A leucine on one strand of intraflagellar transport protein 25 homolog lay at the centre of the site examined here, met by side chains from several parts of a starting nanobody. All structures and binding outcomes below were computed, and none was tested at the bench.

The target sequence was: MRKVDLCSSTEGTEVILATSSDEKHPPENIIDGNPETFWTTTGMFPQEFIICFHKHVKIEKLVIQSYLVRTLRIEKTTSKEPLDFEQWVEKDLVHTEGQLQNEEIMARDGYATFLRFIIVSAFDHFASVHSISAEGLTVSSLP

The starting nanobody was: DVQLVESGGGLVQPGGSLRLSCAASESISSFKIMAWYRQGPGEQRELVAVIYRSDSTRYADSVKGRFTISRDNAKNMVYLLMSNLRPEDTAVYYCNRNATKPWGQGTQVTVSS

Here is the predicted structure of the unmutated complex.
Amino acid sequence: MRKVDLCSSTEGTEVILATSSDEKHPPENIIDGNPETFWTTTGMFPQEFIICFHKHVKIEKLVIQSYLVRTLRIEKTTSKEPLDFEQWVEKDLVHTEGQLQNEEIMARDGYATFLRFIIVSAFDHFASVHSISAEGLTVSSLP
Amino acid sequence: DVQLVESGGGLVQPGGSLRLSCAASESISSFKIMAWYRQGPGEQRELVAVIYRSDSTRYADSVKGRFTISRDNAKNMVYLLMSNLRPEDTAVYYCNRNATKPWGQGTQVTVSS
Repeated sequence: MRKVDLCSSTEGTEVILATSSDEKHPPENIIDGNPETFWTTTGMFPQEFIICFHKHVKIEKLVIQSYLVRTLRIEKTTSKEPLDFEQWVEKDLVHTEGQLQNEEIMARDGYATFLRFIIVSAFDHFASVHSISAEGLTVSSLP
Repeated sequence: DVQLVESGGGLVQPGGSLRLSCAASESISSFKIMAWYRQGPGEQRELVAVIYRSDSTRYADSVKGRFTISRDNAKNMVYLLMSNLRPEDTAVYYCNRNATKPWGQGTQVTVSS
């Protein structure tokens, strides 16, 4: 049993929904593995995106790289559809001018098929997400 | 990649109604999600409505109670019924399955008195 980055391109994970989509900074940049790309919000907060694993996973650690995010809420579901989300993590992030935010979140009860990331508020009129990685494993059944 | 073609836009007065259509080049019955987005003048695309494979739906707060997303799997069509239209609904409307490229040309909706 080997832990992997569940957001790696080889795992088939994709961003399936985002509340804004900018041509130059689109939502697929969140998990493309490229540190020079990012997704940026447009419009009023809250803003969100949904990651689909296309399989059952157990997440053990999330690593999130972002900018200007103040309050981040993460919801998850084990449903076959991106519905019936339950709150899993809510965290107030720190902003330092000119520096990306790096958050490591050790997961508890991290079973999911989808994650919903909600930027509830930001330190400016926009925020950006540069990468998300999820260390964990594929599971054959849910508890 | 699936080809999606939007149609049904036009000029309408405030309070009016339009039905947008999205024709898919492949069967839509297997898609986990289909969604309508819109892009107003000088703005970026924003999510408007979502329909899931189960026919459950979700809406942006700005359109709840006024817009209805639906689909017809036999015709490979997704629809957006828009009622009680407001000037701020003026936008190019796009349908998409993953919030990612490729995007169609969209269909223009203009709400003006």

Residues are numbered sequentially along each chain, not by an antibody scheme. That leucine, target L17, touched binder I33, L47, V50 and A99. Nearby, CDR2 reached the target loop carrying E81, P82 and L83, and CDR3 approached target E14 and E28. Each design added binder mutations to the running best, initially the starting nanobody, and was judged against it.

## Design 1: I33P/R58L

In the computational screen, I33P/R58L was predicted to weaken binding greatly. I33 in CDR1 had rested against target I16 and L17, while R58 in CDR2 had formed a salt bridge with target E48. Proline restricts the backbone and leucine cannot pair with a carboxylate, so either could have been responsible. The variant could not be placed reliably on the target.

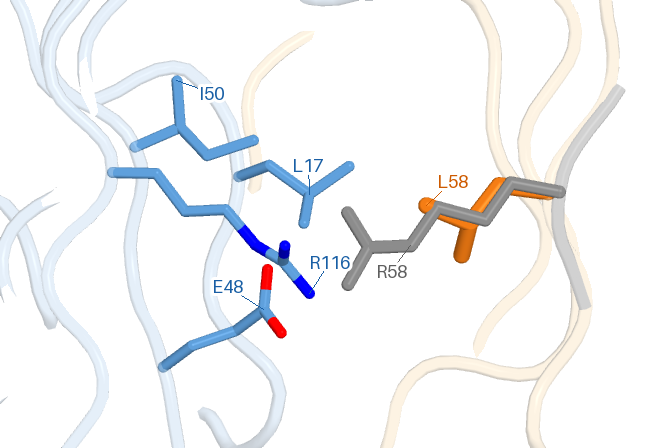
R58L is overlaid on the earlier design's pose near target L17, E48, I50 and R116, with the old side chain gray, the new one orange and target residues blue. Only one of the repeated predictions is pictured each time, with dashes for its possible hydrogen bonds; the description keeps to bonds found in a majority of the models.

## Design 2: V50D/R53S

V50D/R53S, both in CDR2, gave a probable large impairment, again without a dependable pose. V50 had lain against target L17, whereas R53 had only grazed target E81. The cost of burying a carboxylate against leucine made V50D the likelier cause, although it was not tested alone.

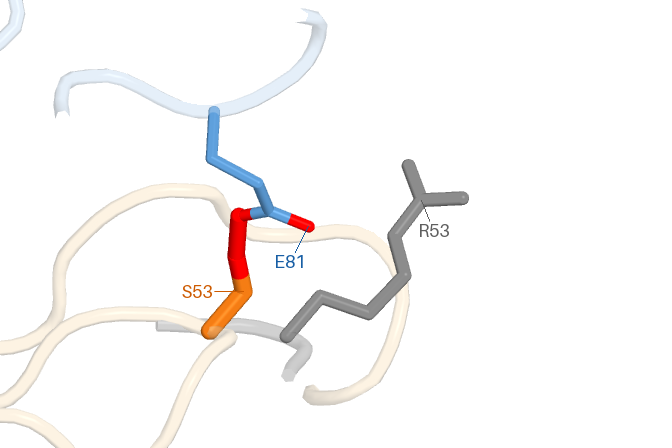
R53S is shown beside target E81.

## Design 3: S56N/R58L

For S56N/R58L, the prediction was sharply reduced binding. N56 kept the serine's contact with target L83, but L58 lost the salt bridge to target E48 and found no lasting replacement. Both designs containing R58L had fared badly, suggesting that this ion pair outweighed any repulsion between R58 and the nearby target R116.

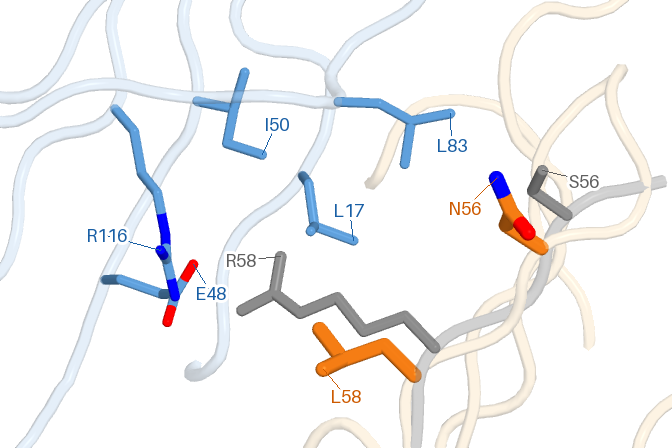
R58L and S56N are shown with target L17, E48, I50, L83 and R116.

## Design 4: N98G/T100N

When N98G/T100N was introduced into CDR3, predicted binding improved. Glycine gave up the hydrogen bond from N98 to target E14 and only brushed target I16. N100 kept the threonine's contact with target E28 and added a hydrogen bond to the backbone of target V15. The amide's longer reach, greater loop freedom from glycine, or both may have helped. This design became the running best.

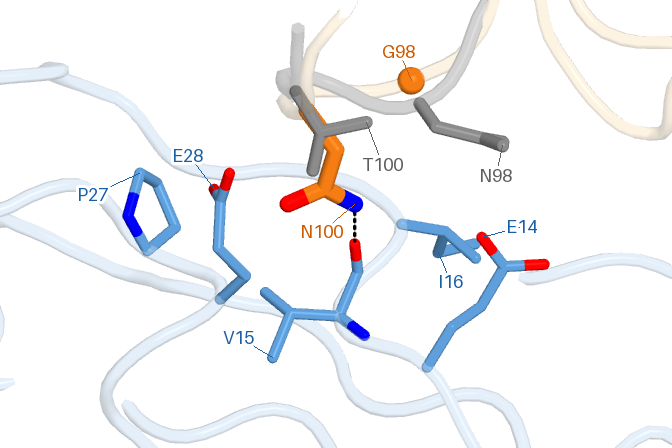
T100N and N98G are shown with target E14, V15, I16, P27 and E28.

## Design 5: A99Q/K101D

The screen predicted much weaker binding for A99Q/K101D. A99 had sat against target L17 and A18; glutamine reached target V15, L17 and P27 and hydrogen-bonded to S21, but binder N100 lost its bond to target V15. D101 lacked even the lysine's faint contact with target E28. The larger residue may have displaced CDR3, or the new negative charge may have suited this acidic region poorly.

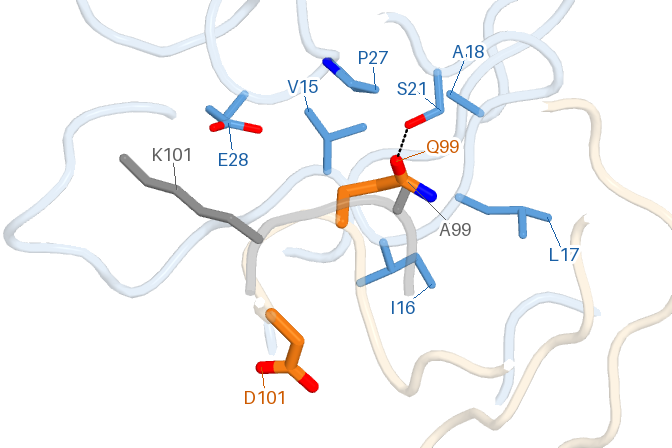
A99Q and K101D are shown with target V15, I16, L17, A18, S21, P27 and E28.

## Design 6: R97K/N100D

A large impairment was the probable result of R97K/N100D. Aspartate lost the hydrogen bond to target V15 and placed a negative charge near target E28, a plausible source of repulsion. K97 preserved the positive charge at its CDR3 position but not the arginine's marginal contact with target E14.

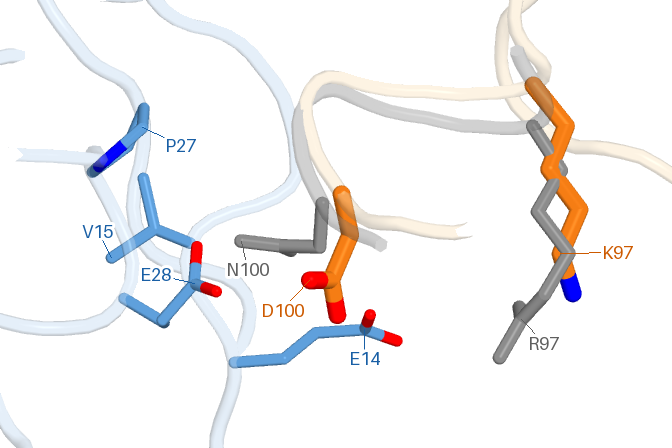
N100D and R97K are shown with target E14, V15, P27 and E28.

## Design 7: Y52Q/R97P

The predicted effect of Y52Q/R97P was a steep reduction in binding. In CDR2, Q52 still touched target P82 and L83, as tyrosine had, and added a hydrogen bond to the P82 backbone. P97 made no stable contact, and binder I33 came away from target I16 and L17. New polar bonding evidently did not offset removing the ring, constraining CDR3, or both.

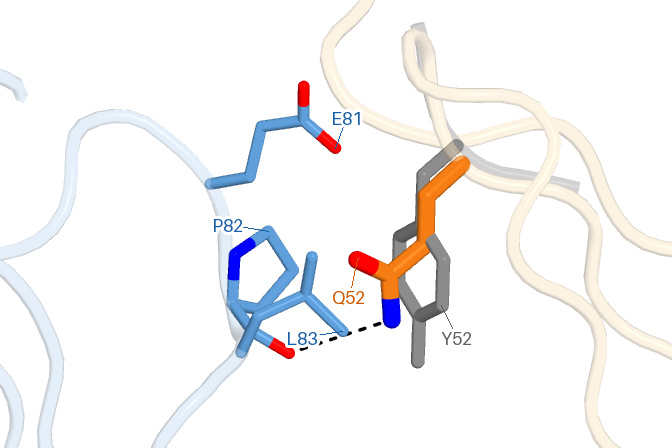
Y52Q is shown with target E81, P82 and L83.

## Design 8: R53W/N100Y

With R53W/N100Y in the running best, modelled binding weakened. W53 reached target P82 and F114, while Y100 kept the bond to the V15 backbone and spread over target V15, P27 and E28. However, binder K32 lost target C52, I33 lost target I16, and Q44 lost its hydrogen bond to target D22. The bulky rings may have gained local contact by shifting the wider interface.

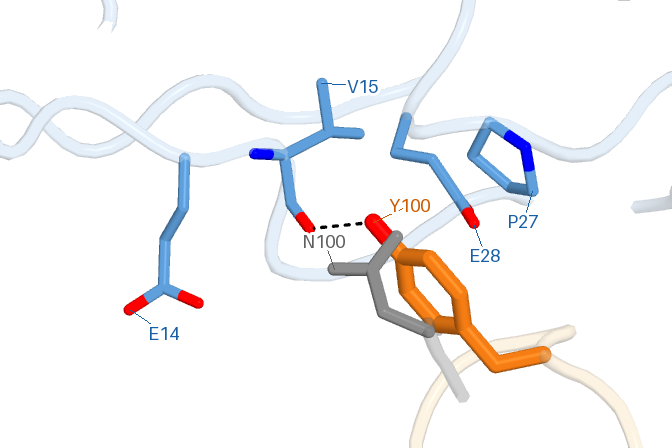
N100Y is shown with target E14, V15, P27 and E28.

## Design 9: Y52P/K101Y

In the screen, Y52P/K101Y was predicted to weaken binding severely. P52 retained target L83 but no longer reached P82, and Y101 merely exchanged a glancing contact with target E28 for one with E14. Proline probably covered the nonpolar loop less well than an aromatic ring and may also have distorted CDR2.

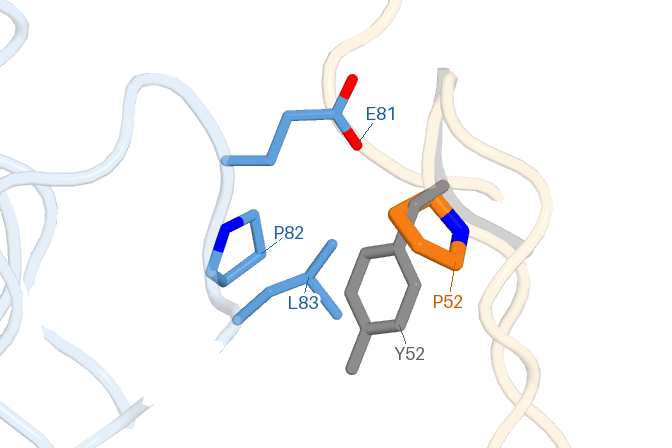
Y52P is shown with target E81, P82 and L83.

## Design 10: Y52D/N100T

Y52D/N100T produced a probable major impairment. D52 touched target P82 but lost L83, and the neighbouring binder S54 lost its hydrogen bonds to target E81. Restoring threonine at position 100 removed the bond to target V15. Aspartate seemed a poor match for a loop that was both nonpolar and acidic, though its effect was not isolated.

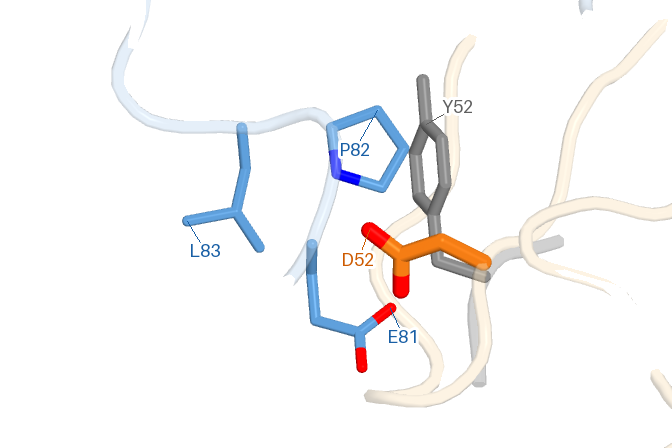
Y52D is shown with target E81, P82 and L83.

## Design 11: R53E/N100G

For R53E/N100G, the prediction was essentially unchanged binding, and the running best was retained. E53 hydrogen-bonded to target E81 through backbone, despite bringing like charges together. G100 lost the bond to target V15 and scarcely met E28. Unless the changes compensated for one another, neither the arginine nor the asparagine was indispensable.

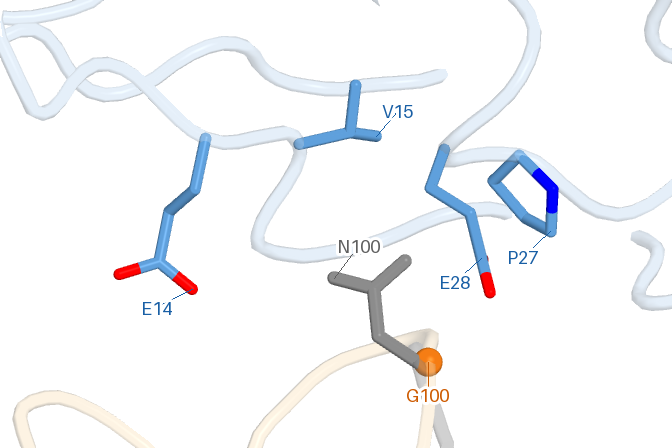
N100G is shown with target E14, V15, P27 and E28.

## Design 12: R53K/R97D

When R53K/R97D was introduced, predicted binding fell markedly. K53 settled against target E81, D97 made no persistent contact, and binder N100 lost its bond to target V15. Since position 53 had just tolerated a charge reversal, suspicion fell on R97D, which put an acid near target E14 and may have unsettled CDR3.

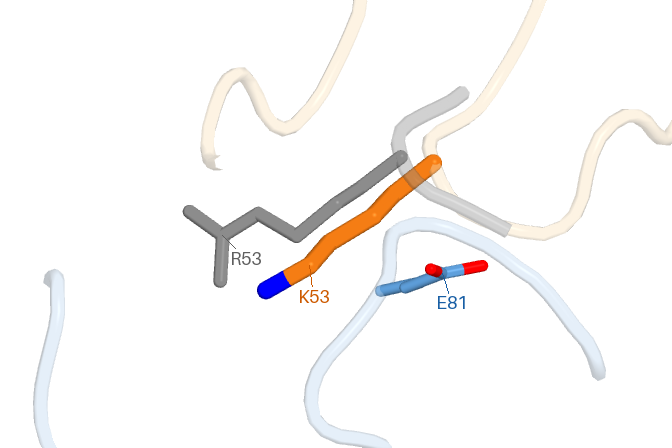
R53K is shown beside target E81.

## Design 13: S56G/R97T

The screen predicted weaker binding for S56G/R97T. S56 and R97 had only skimmed target L83 and E14, respectively, and neither replacement held a contact. Binder Q44 also lost its hydrogen bond to target D22. These small changes did not readily explain the result, but the repeated declines on replacing R97 suggested a role in supporting the nanobody's own structure.

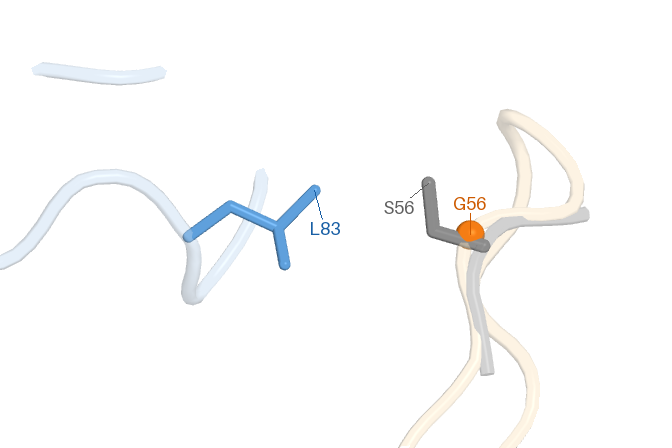
S56G is shown beside target L83.

## Design 14: S54K/S56W

An impairment was probable with S54K/S56W. Both new CDR2 side chains lay against target L83, and binder R53 gained a salt bridge to target E81. In exchange, the hydrogen bonds from S54 to E81 disappeared, binder K32 left target H54, and N100 left target E28. The added bulk may have altered how the nanobody sat.

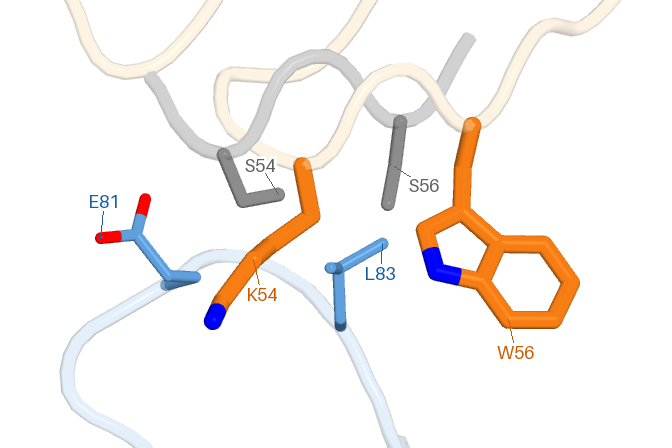
S54K and S56W are shown with target E81 and L83.

## Design 15: I33L/Y52F

The predicted effect of I33L/Y52F was enhanced binding. L33 retained target I16 and L17, F52 retained target P82 and L83, and binder R53 gained a backbone hydrogen bond to target E81. Leucine's different branching or removal of the tyrosine hydroxyl may have refined the nonpolar fit, but the contacts could not distinguish them. Both were carried forward in the new running best.

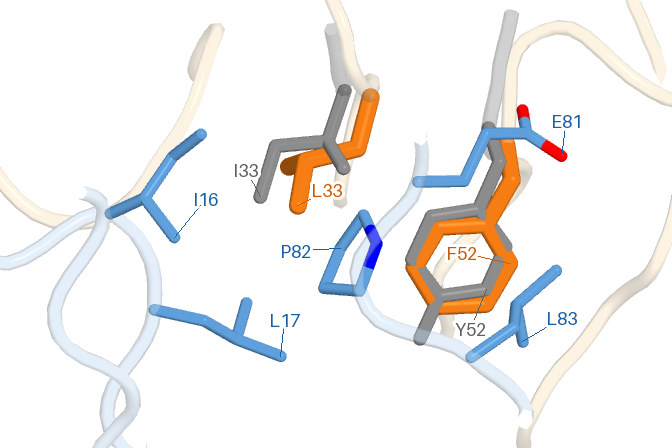
I33L and Y52F are shown with target I16, L17, E81, P82 and L83.

## Design 16: L33E/F52L

Introducing L33E/F52L greatly weakened modelled binding and left no trustworthy pose. Glutamate brought charge to the position facing target I16 and L17, while leucine removed the flat ring that had covered target P82 and L83. Either could plausibly have disrupted the hydrophobic part of the interface.

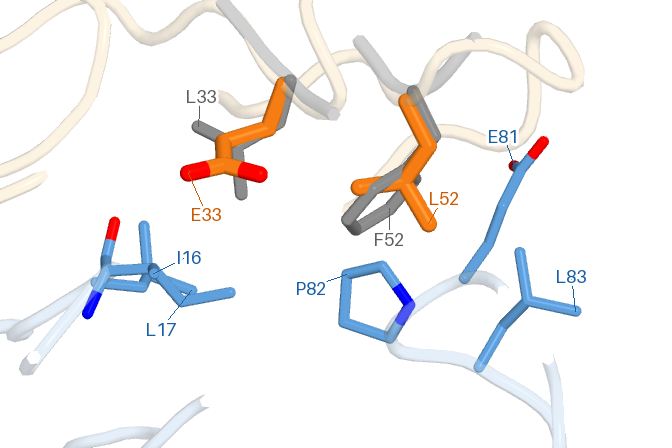
L33E and F52L are shown with target I16, L17, E81, P82 and L83.

## Design 17: F52Y/R97Y

In the screen, F52Y/R97Y was predicted to weaken binding substantially. Y52 kept the contacts with target P82 and L83, but Y97 did not engage the target. Binder K101 gained a salt bridge to target E14 as N100 lost its bond to V15. Because tyrosine at position 52 had served in earlier running bests, a CDR3 rearrangement caused by R97Y was the more likely explanation.

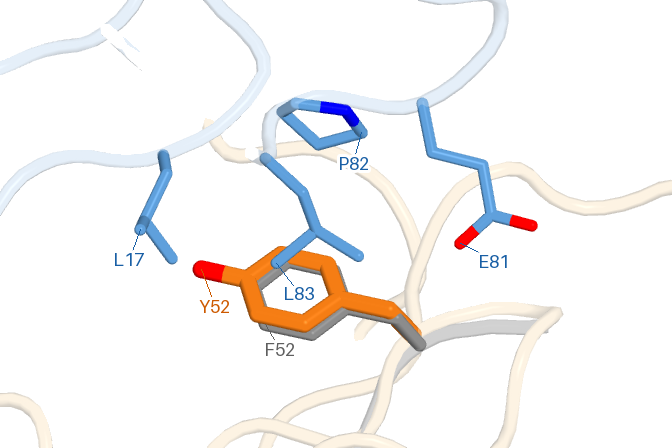
F52Y is shown with target L17, E81, P82 and L83.

## Design 18: S54N/A99S

S54N/A99S probably made little difference to binding and was not carried forward. N54 lost the serine's hydrogen bonds to target E81, while binder R53 exchanged its backbone bond to E81 for a salt bridge. S99 preserved the contacts with target L17 and A18 and added a backbone hydrogen bond to target S21. These gains and losses may have cancelled.

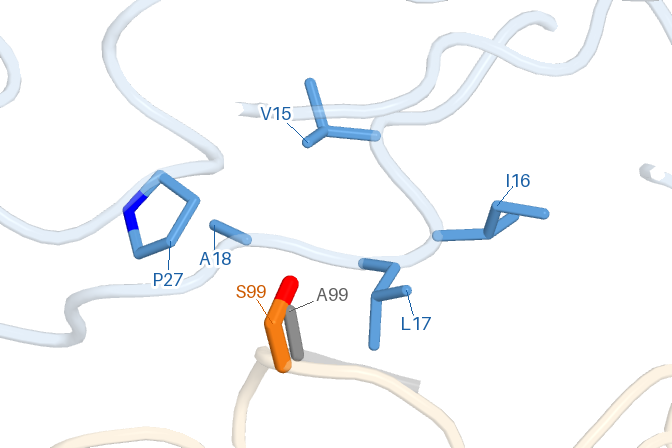
A99S is shown with target V15, I16, L17, A18 and P27.

## Requirements of the site

The best design overall was design 15, which carried I33L/Y52F/N98G/T100N. Its interface was modelled with confidence, and it was predicted to bind far better than the starting nanobody.

Its sequence was: DVQLVESGGGLVQPGGSLRLSCAASESISSFKLMAWYRQGPGEQRELVAVIFRSDSTRYADSVKGRFTISRDNAKNMVYLLMSNLRPEDTAVYYCNRGANKPWGQGTQVTVSS

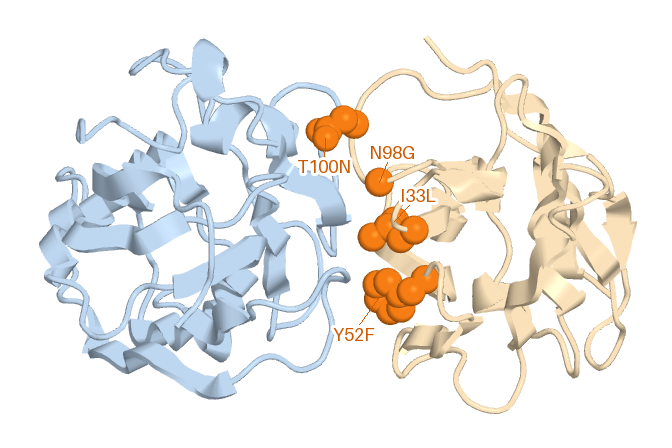
The whole final complex is shown with the target pale blue, the binder pale orange and the side chains that differ from the start as orange spheres.

Because mutations came in pairs, preferences at single positions remained inferences. The predictions favored aliphatic binder residues at 33 and 50 against target L17, an aromatic ring at 52 over target P82 and L83, and arginine at 58 opposite target E48. In CDR3 they favored arginine at 97, despite its slight contact, a small residue at 99, and G98 together with N100, which bonded to the target V15 backbone. Binder positions 53 and 54, beside target E81, accepted some polar substitutions.

Further contacts came from binder residues that were never varied: K32 lay against target C52, H54 and F114, framework Y37, R45 and L47 hydrogen-bonded to the target backbone at A18, S21 and T19, and R45 paired with target E23.

The predictions argued against acids facing the nonpolar patches or placed at binder positions 97 and 100, against proline at 33, 52 or 97, and against bulky additions that gained local contacts while loosening the rest of the interface.